# Interface Mutations in a Minibinder Against a Tenacibaculum Lipocalin-like Protein

## Target and Starting Design

The target is a lipocalin-like domain-containing protein from the bacterium Tenacibaculum, and the chain shown may be one domain of it. Lipocalins are typically small β-barrels, many of which carry hydrophobic molecules.

Target sequence: MKKLKTLGVLLICLIVNISCSDNDSNVELSDKQNLTKKTWTFDKFKFLDSSNNNGKYTSEDFQNKVNTLYNSLTMEFNDSGKGTLKSNSSQLIKNFTWKLTDNKLEMTLPNPNEATDDVVTYNITINNSQLALTMTEELVIFINGDELNVRGLQYYK

The binder is a 69-residue minibinder with three helices and a short N-terminal loop.

Starting binder sequence: MNKKYYWQLFIAILDLLAKIIKKKSGEEPTEEEIEKAFEKFQKQYRKYRNGELSKEEFKEYMKKLEDAA

Modelled complex:
Amino acid sequence: MKKLKTLGVLLICLIVNISCSDNDSNVELSDKQNLTKKTWTFDKFKFLDSSNNNGKYTSEDFQNKVNTLYNSLTMEFNDSGKGTLKSNSSQLIKNFTWKLTDNKLEMTLPNPNEATDDVVTYNITINNSQLALTMTEELVIFINGDELNVRGLQYYK
Amino acid sequence: MNKKYYWQLFIAILDLLAKIIKKKSGEEPTEEEIEKAFEKFQKQYRKYRNGELSKEEFKEYMKKLEDAA
């Protein structure tokens, strides 16, 4: 009965056609390869500490504020060592340069109104679906008019 | 020197200023228009950090920006 064998071959072909290739399961992507393969969209901020909070605001207050400020940010990292930061809420685009050495990401944001560029360093953890930037210095924000310094993790998806 | 991540503060301020300009003009602002407004903000922020503006004066300035957006 050839019809049963033909049906079985068709089922195998459908499984193969639906299956994602797992050829990459034998080769881990480098952090640089993961960084440059996609546009990174801001996801959330996780609070670590604040040098000047003095118990006034909670970790949730900091997380809510930073999440609100950056909820429309995207970043792209090009192989050339250039990148773009975009705010979708204002359509603002800023160019930066970057360098990745092991897990340390240096970003340089040219500022024509300052004598020196802004150079910031993150420790990164990255895979194909999440970029986590661990801050090595503090971010300045305002909560209810209070100027606060905050350090945390910035997650991008 | 104790460096801070000012670029993220500046991005939030740039977004605010872009909204203000768009509201006043009715058109999407140019990058040059946003940058000129940001220079004015940076001047006020430096005066505040240097003590040339009081905390209360800078809060009033920030309230004017937020209200204008």
């Amino acid at each position: 009965m050839k019809k049963l064998k033909t049906l079985g071959v068709l089922l195998i072909c459908l499984i193969v056609n639906i299956s994602c290739s797992d050829n990459d399961s034998n080769v881990e992507l480098s952090d640089k390869q993961n960084l440059t393969k996609k546009t990174w969209t801001f996801d959330k901020f996780k609070f670590l500490d604040s040098s000047n909070n003095n118990g006034k605001y909670t970790s949730e207050d900091f997380q809510n504020k930073v999440n609100t400020l950056y909820n429309s940010l995207t970043m792209e990292f090009n192989d050339s060592g250039k990148g773009t930061l975009k705010s979708n809420s204002s359509q603002l685009i800023k160019n930066f340069t970057w360098k990745l050495t092991d897990n340390k990401l240096e970003m340089t944001l040219p500022n024509p109104n300052e004598a020196t560029d802004d150079v910031v360093t993150y420790n990164i953890t990255i895979n194909n679906s999440q970029l986590a930037l661990t801050m090595t210095e503090e971010l300045v924000i305002f909560i209810n008019g209070d100027e606060l310094n905050v350090r945390g993790l910035q997650y991008y998806k | 020197m104790n460096k801070k991540y000012y670029w993220q503060l500046f991005i939030a301020i740039l977004d605010l200023l872009a909204k203000i300009i768009k509201k006043k003009s009715g058109e999407e602002p140019t990058e040059e228009e946003i940058e000129k407004a940001f220079e004015k903000f940076q001047k006020q922020y430096r005066k505040y950090r240097n003590g040339e503006l009081s905390k209360e004066e800078f809060k009033e300035y920030m309230k004017k920006l937020e209200d204008a957006a």

The site on the target mixes greasy and polar surface. Hydrophobic side chains come from L69 and Y70 in a helix and from strand residues such as L85, L109, V120, V140 and F142. Around them lie the loop N111 to N113, the serines S87 and S90, and the acidic residues D146 and E147. Binder helix 1 crosses the hydrophobic part, while helices 2 and 3 reach the charged edge. Both the structures and the changes in binding are computed; nothing here is measured.

## I11E

Binder I11 sits in helix 1 and packs against the target's L73 and L85. The mutation replaces this hydrophobic side chain with a negatively charged one. I11E is predicted to destabilize the complex severely, so the starting design remains the reference. The model gives no trustworthy placement for E11, and its contacts cannot be compared. A likely reason is that a carboxylate is poorly suited to a pocket lined by leucines.

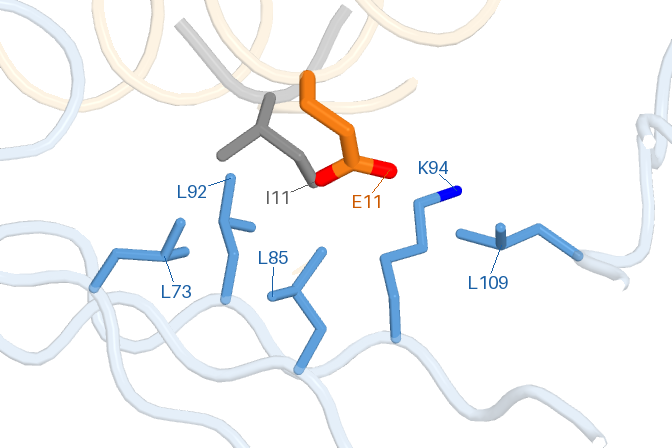
Close-up of I11E, with the old side chain in gray, the new one in orange and target residues L73, L85, L92, K94 and L109 in blue. Only one of the repeated predictions is pictured each time, with dashes for its possible hydrogen bonds; the text goes by what most predictions agree on, which may be fewer bonds.

## Y5S + K55F

Y5, in the N-terminal loop, packs against several target residues, including V120, Y122 and L139, and its side chain hydrogen-bonds to T136 and nearby backbone. K55, in helix 3, comes only marginally near the target's D146. In our computational screen, Y5S + K55F is predicted to weaken binding, and neither mutation is kept. S5 retains V120 and backbone pairing with E138 but loses most side-chain contacts, while F55 gains nothing firm. The smaller serine may contribute to the loss, though the pair does not separate the two effects.

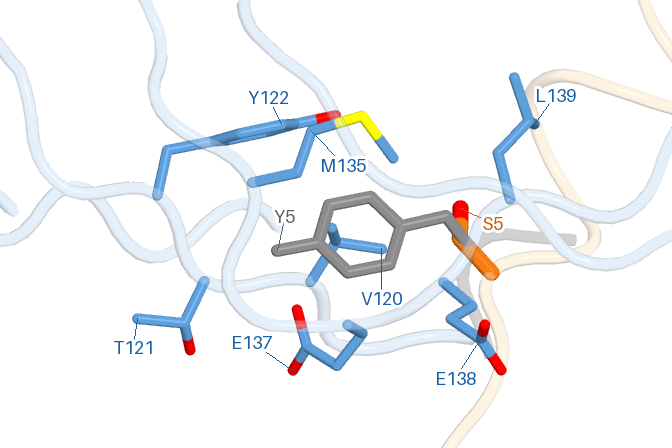
Close-up of Y5S, with target residues V120, T121, Y122, M135, E137, E138 and L139.

## Q8V + F10Y

Both positions are in helix 1. Q8 packs on the target's Y70 and L139 and hydrogen-bonds to Q154; F10 lies loosely near N111 and D118. The predicted effect of Q8V + F10Y on binding is neutral, and the best design so far stays in place. V8 keeps only the Y70 packing, whereas Y10 gains a hydrogen bond to K94 and packs on L109. Gains at one position may offset losses at the other.

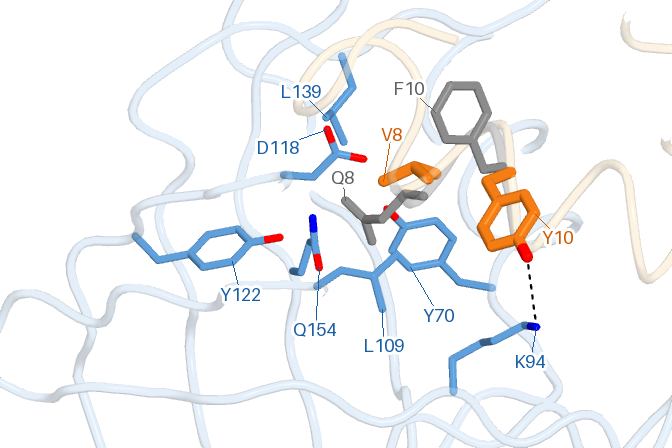
Close-up of Q8V and F10Y, with target residues Y70, K94, L109, D118, Y122, L139 and Q154.

## W7D + A12P

W7 is a large aromatic residue in helix 1 that packs on the target's L85, L109, V120 and Y122. A12, further along the same helix, packs on L69. After W7D + A12P, the binder is expected to bind more loosely, and the mutant is set aside. D7 has no steady partner, P12 still touches L69 and Y70, and L9 loses V140 and F142. A small charged side chain probably cannot replace tryptophan's hydrophobic contacts, but proline in a helix could also contribute.

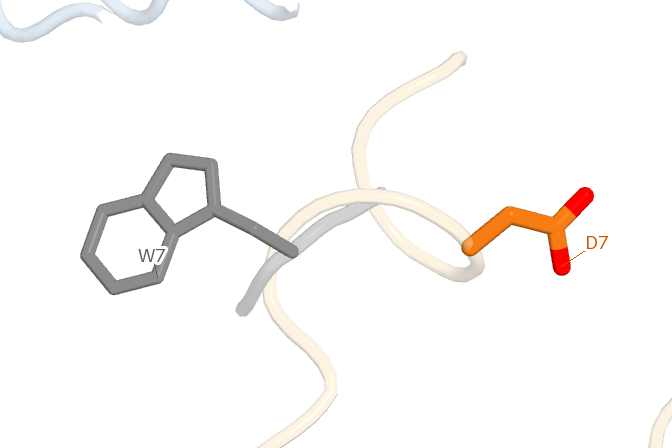
Close-up of W7D, with the old binder laid onto the new pose and no target residue close enough to be drawn.

## W7L + R49L

This mutant also alters W7, here to a smaller hydrophobic residue, and removes the charge of R49, a helix 2 residue that forms a salt bridge with the target's E147. The predicted affinity of the W7L + R49L variant for the target is decreased, and the reference does not change. L7 keeps L85 and L109 and adds F96, but loses V120 and Y122; L49 has no steady contact. The binder also shifts on the surface. Lost aromatic bulk and lost charge pairing are both plausible causes.

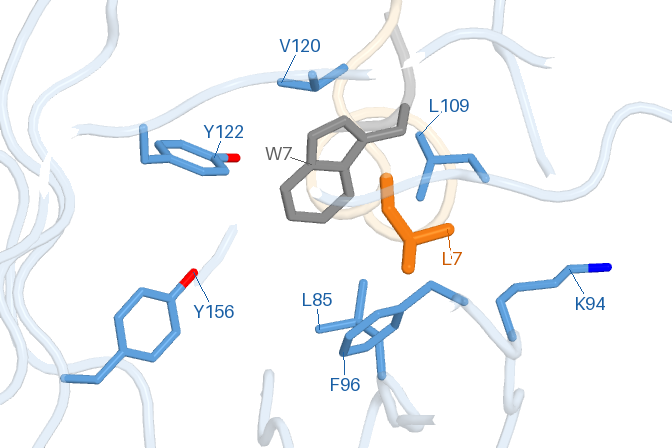
Close-up of W7L, with target residues L85, K94, F96, L109, V120, Y122 and Y156.

## L9G + K55L

L9, in helix 1, packs on the target's V140 and F142. K55 is the helix 3 residue lying loosely near D146. L9G + K55L is predicted to destabilize the complex by a large margin, and neither mutation is carried forward. The new pose is too uncertain for its contacts to be read. Glycine has no side chain with which to fill leucine's place, which may account for much of the loss, although K55L is not tested alone.

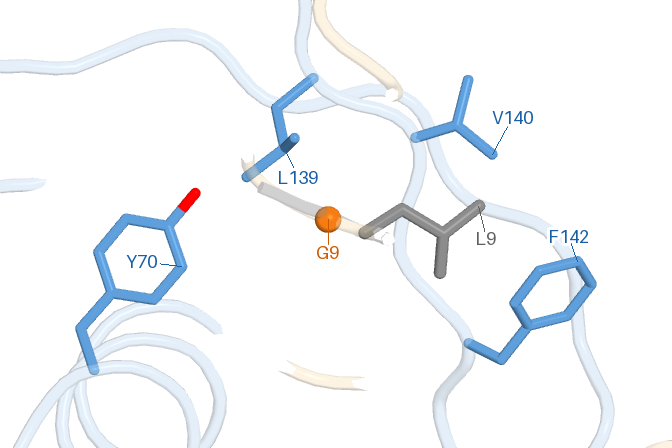
Close-up of L9G, with target residues Y70, L139, V140 and F142.

## A12K

This single mutation puts a long, positively charged side chain where A12 packs on the target's L69. In our computational screen, A12K is predicted to weaken binding greatly, so alanine stays. No reliable position emerges for K12. The likely problem is a charge placed against a hydrophobic patch.

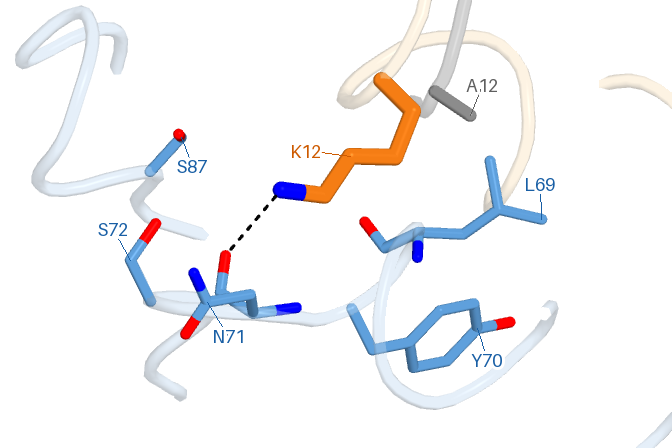
Close-up of A12K, with target residues L69, Y70, N71, S72 and S87.

## Q8I + E28H

Q8 touches the target's Y70 and L139 and hydrogen-bonds to Q154, while E28, in the loop before helix 2, only grazes S90. The effect of Q8I + E28H on binding is predicted to be neutral, and the best design so far is retained. I8 makes only loose contacts, H28 packs on Q91, and Y6 and L9 both lose V140. Glutamine's polar contacts may contribute little net binding, since this mutant holds up without them.

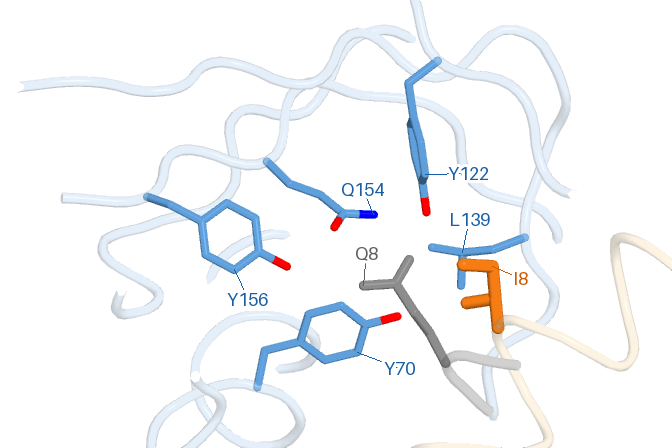
Close-up of Q8I, with target residues Y70, Y122, L139, Q154 and Y156.

## A12G + R49H

A12 packs on the target's L69, and R49 pairs with the acidic E147. The mutations shrink the first and swap the second for a smaller polar ring. After A12G + R49H, the binder is expected to bind much as before, and the reference stands. G12 only grazes L69, but H49 forms a hydrogen bond to E147. That polar link may partly replace the salt bridge.

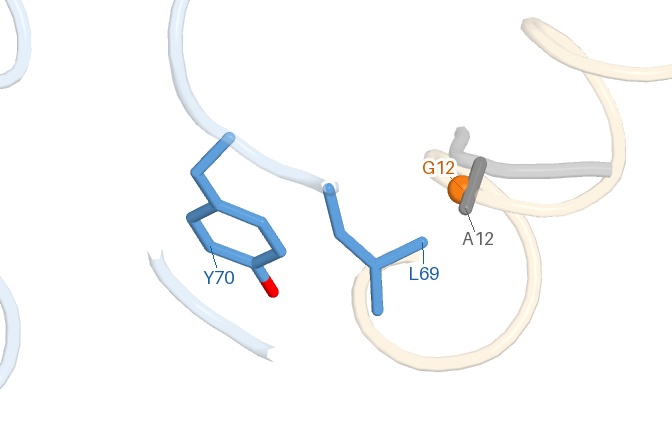
Close-up of A12G, with target residues L69 and Y70.

## Y5G

Here the loop residue Y5 changes alone, removing the side chain that packs on V120, Y122 and L139 and hydrogen-bonds to T136 of the target. The predicted affinity of the Y5G variant is maintained, with no new best design. G5 keeps only the backbone pairing with E138. That backbone link may matter more than the tyrosine side chain, despite the latter's many contacts.

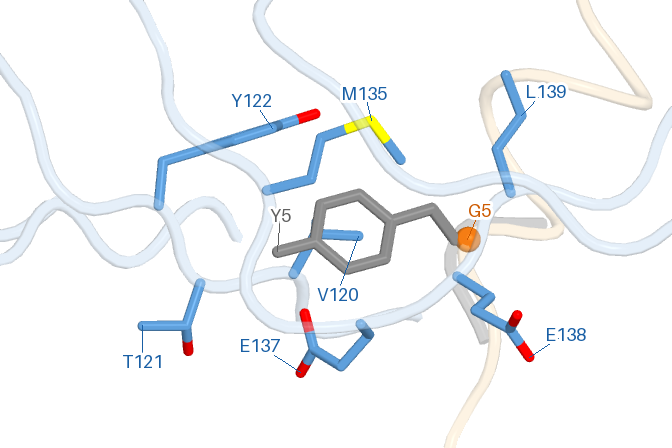
Close-up of Y5G, with target residues V120, T121, Y122, M135, E137, E138 and L139.

## E31N + Y48W

Both positions are in helix 2. E31 has no steady contact with the target, whereas Y48 hydrogen-bonds to E147. E31N + Y48W is predicted to destabilize the complex, and both mutations are dropped. W48 packs on E147 without the hydrogen bond, and N31 only grazes L92. Losing a polar partner for the acidic E147 is a possible cause, but the contribution of E31N is unresolved.

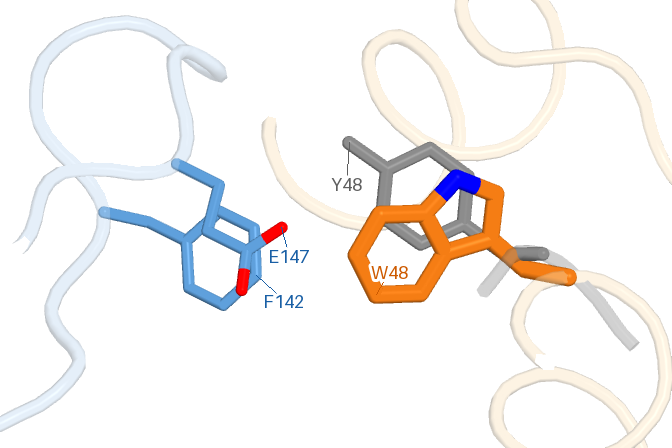
Close-up of Y48W, with target residues F142 and E147.

## D15N

D15, in helix 1, hydrogen-bonds to the target's S87 and S90. The mutation keeps the side chain's size but removes its negative charge. In our computational screen, D15N is predicted to strengthen binding greatly, and it is carried forward as the new best design. N15 keeps both serines and adds a hydrogen bond to the backbone of L69. Elsewhere, F10 now packs on P112 and N113, and A12 on Y70. A neutral amide appears to suit this polar spot better than a carboxylate.

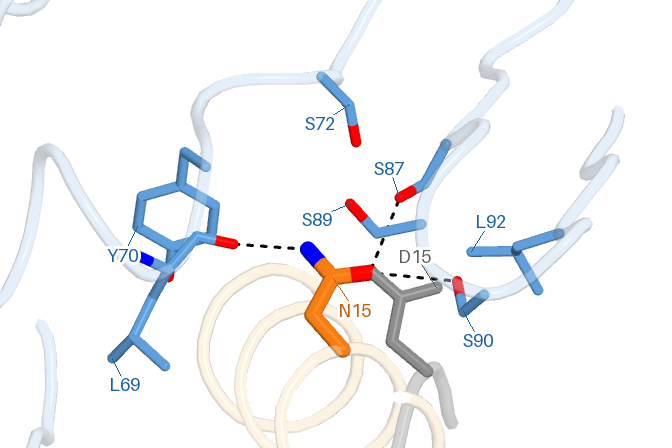
Close-up of D15N, with target residues L69, Y70, S72, S87, S89, S90 and L92.

## K59Q

From here, every mutant carries D15N. K59, in helix 3, forms a salt bridge with the target's D146 and packs on G145, though it also lies near the like-charged K56. After K59Q, the binder is expected to bind far more loosely, and lysine is kept. Q59 still packs on G145 and hydrogen-bonds to D146, but the charge pairing is gone. F38 and Q42 also lose their contacts with P112. The missing positive charge is the likeliest reason.

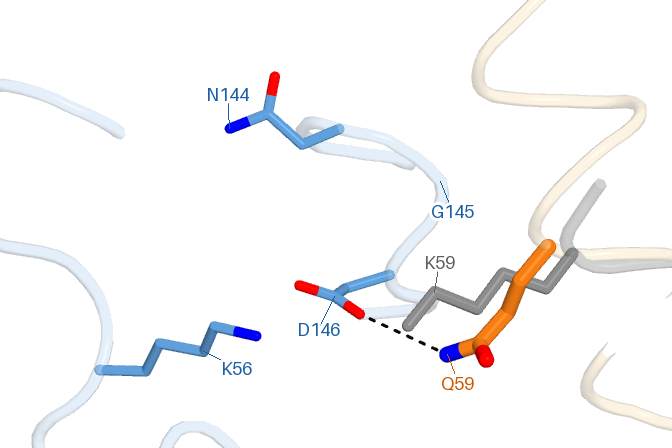
Close-up of K59Q, with target residues K56, N144, G145 and D146.

## A12F + E31A

A12 now packs on the target's L69 and Y70, and E31 still has no steady contact. The mutations add a large aromatic side chain at the first position and remove a charge at the second. The predicted effect of A12F + E31A on binding is neutral, and D15N alone remains the best design so far. F12 packs on K65, L69, I141 and F142, but F38 and Q42 lose P112. New hydrophobic contact may be offset by these losses.

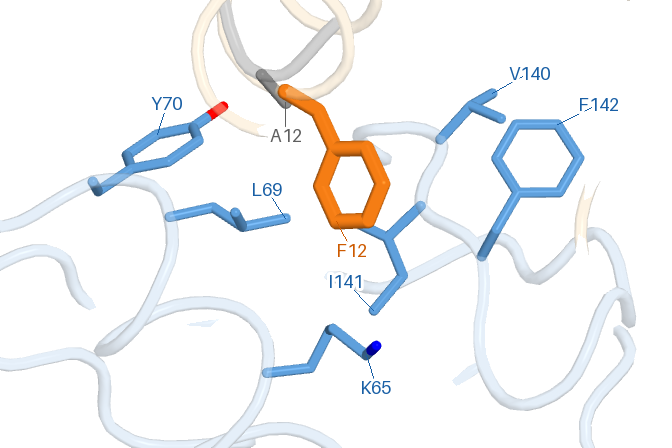
Close-up of A12F, with target residues K65, L69, Y70, V140, I141 and F142.

## E66Q

E66, near the end of helix 3, forms a salt bridge with the target's K65, packs on F142, and hydrogen-bonds to the backbone of N144 and G145. The predicted affinity of the E66Q variant is sharply decreased, and glutamate stays. Q66 retains only a hydrogen bond to the backbone of F142. Loss of the negative charge opposite K65 probably explains much of this.

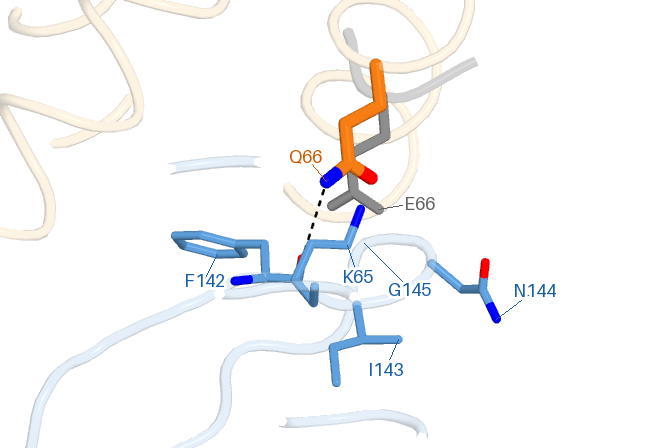
Close-up of E66Q, with target residues K65, F142, I143, N144 and G145.

## F10L + E31A

F10 packs on the target's P112 and N113, and E31 again lacks a steady contact. F10L + E31A is predicted to stabilize the complex, a plain improvement, and both mutations join D15N in the new best design. L10 and A31 both pack on L92, while the binder shifts and Y5 trades contacts with T121 and Y122 for ones with V119 and D118. Two small hydrophobic residues may suit L92, but the pair leaves their separate contributions unknown.

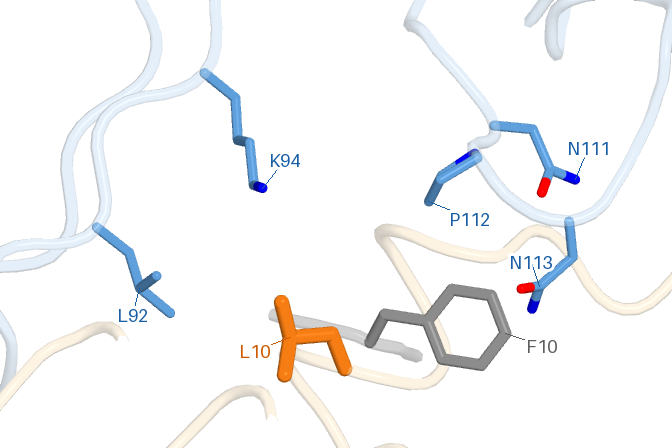
Close-up of F10L, with target residues L92, K94, N111, P112 and N113.

## Final Design

The best design overall combines F10L, D15N and E31A, and its predicted binding is far stronger than that of the starting design.

Final binder sequence: MNKKYYWQLLIAILNLLAKIIKKKSGEEPTAEEIEKAFEKFQKQYRKYRNGELSKEEFKEYMKKLEDAA

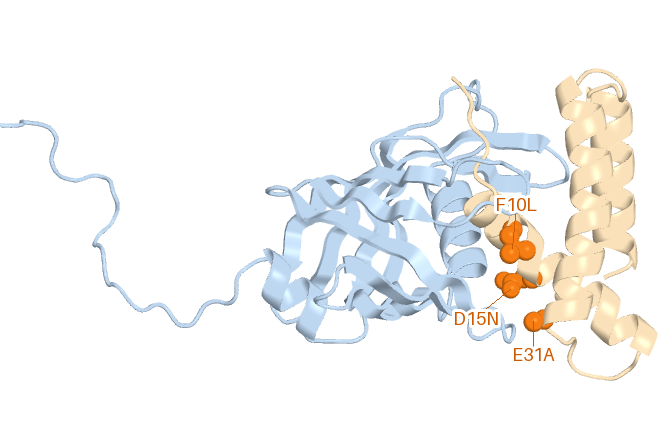
The whole final complex, with the target in pale blue, the binder in pale orange and the side chains that differ from the start as orange spheres.

## What This Target Wants from a Binder

The predictions favor a hydrophobic helix 1 against the target's leucines, V140 and F142. I11 should stay hydrophobic. W7 and L9 probably should keep their bulk, although their replacements are tested only alongside other mutations. Position 12 appears to accept glycine or phenylalanine in paired mutants, but not lysine. Position 10 tolerates tyrosine in one pair, and leucine belongs to a favorable one.

Position 15 favors a neutral, polar asparagine near the serines and the helix backbone. At the charged edge, K59 should stay positive to face D146, and E66 negative to face K65; glutamine is a poor substitute for either. Opposite E147, R49 and Y48 seem best kept polar, with histidine a possible stand-in for arginine, though paired mutations blur both lessons.

Some positions are forgiving. Q8 tolerates hydrophobic replacements in paired mutants, and Y5 tolerates glycine, so a long list of contacts does not guarantee a large contribution. At position 31, alanine is compatible with good predicted binding, but its own effect is unresolved. Above all, the predictions advise against placing charge in the hydrophobic center or removing it from the salt bridges at the edge.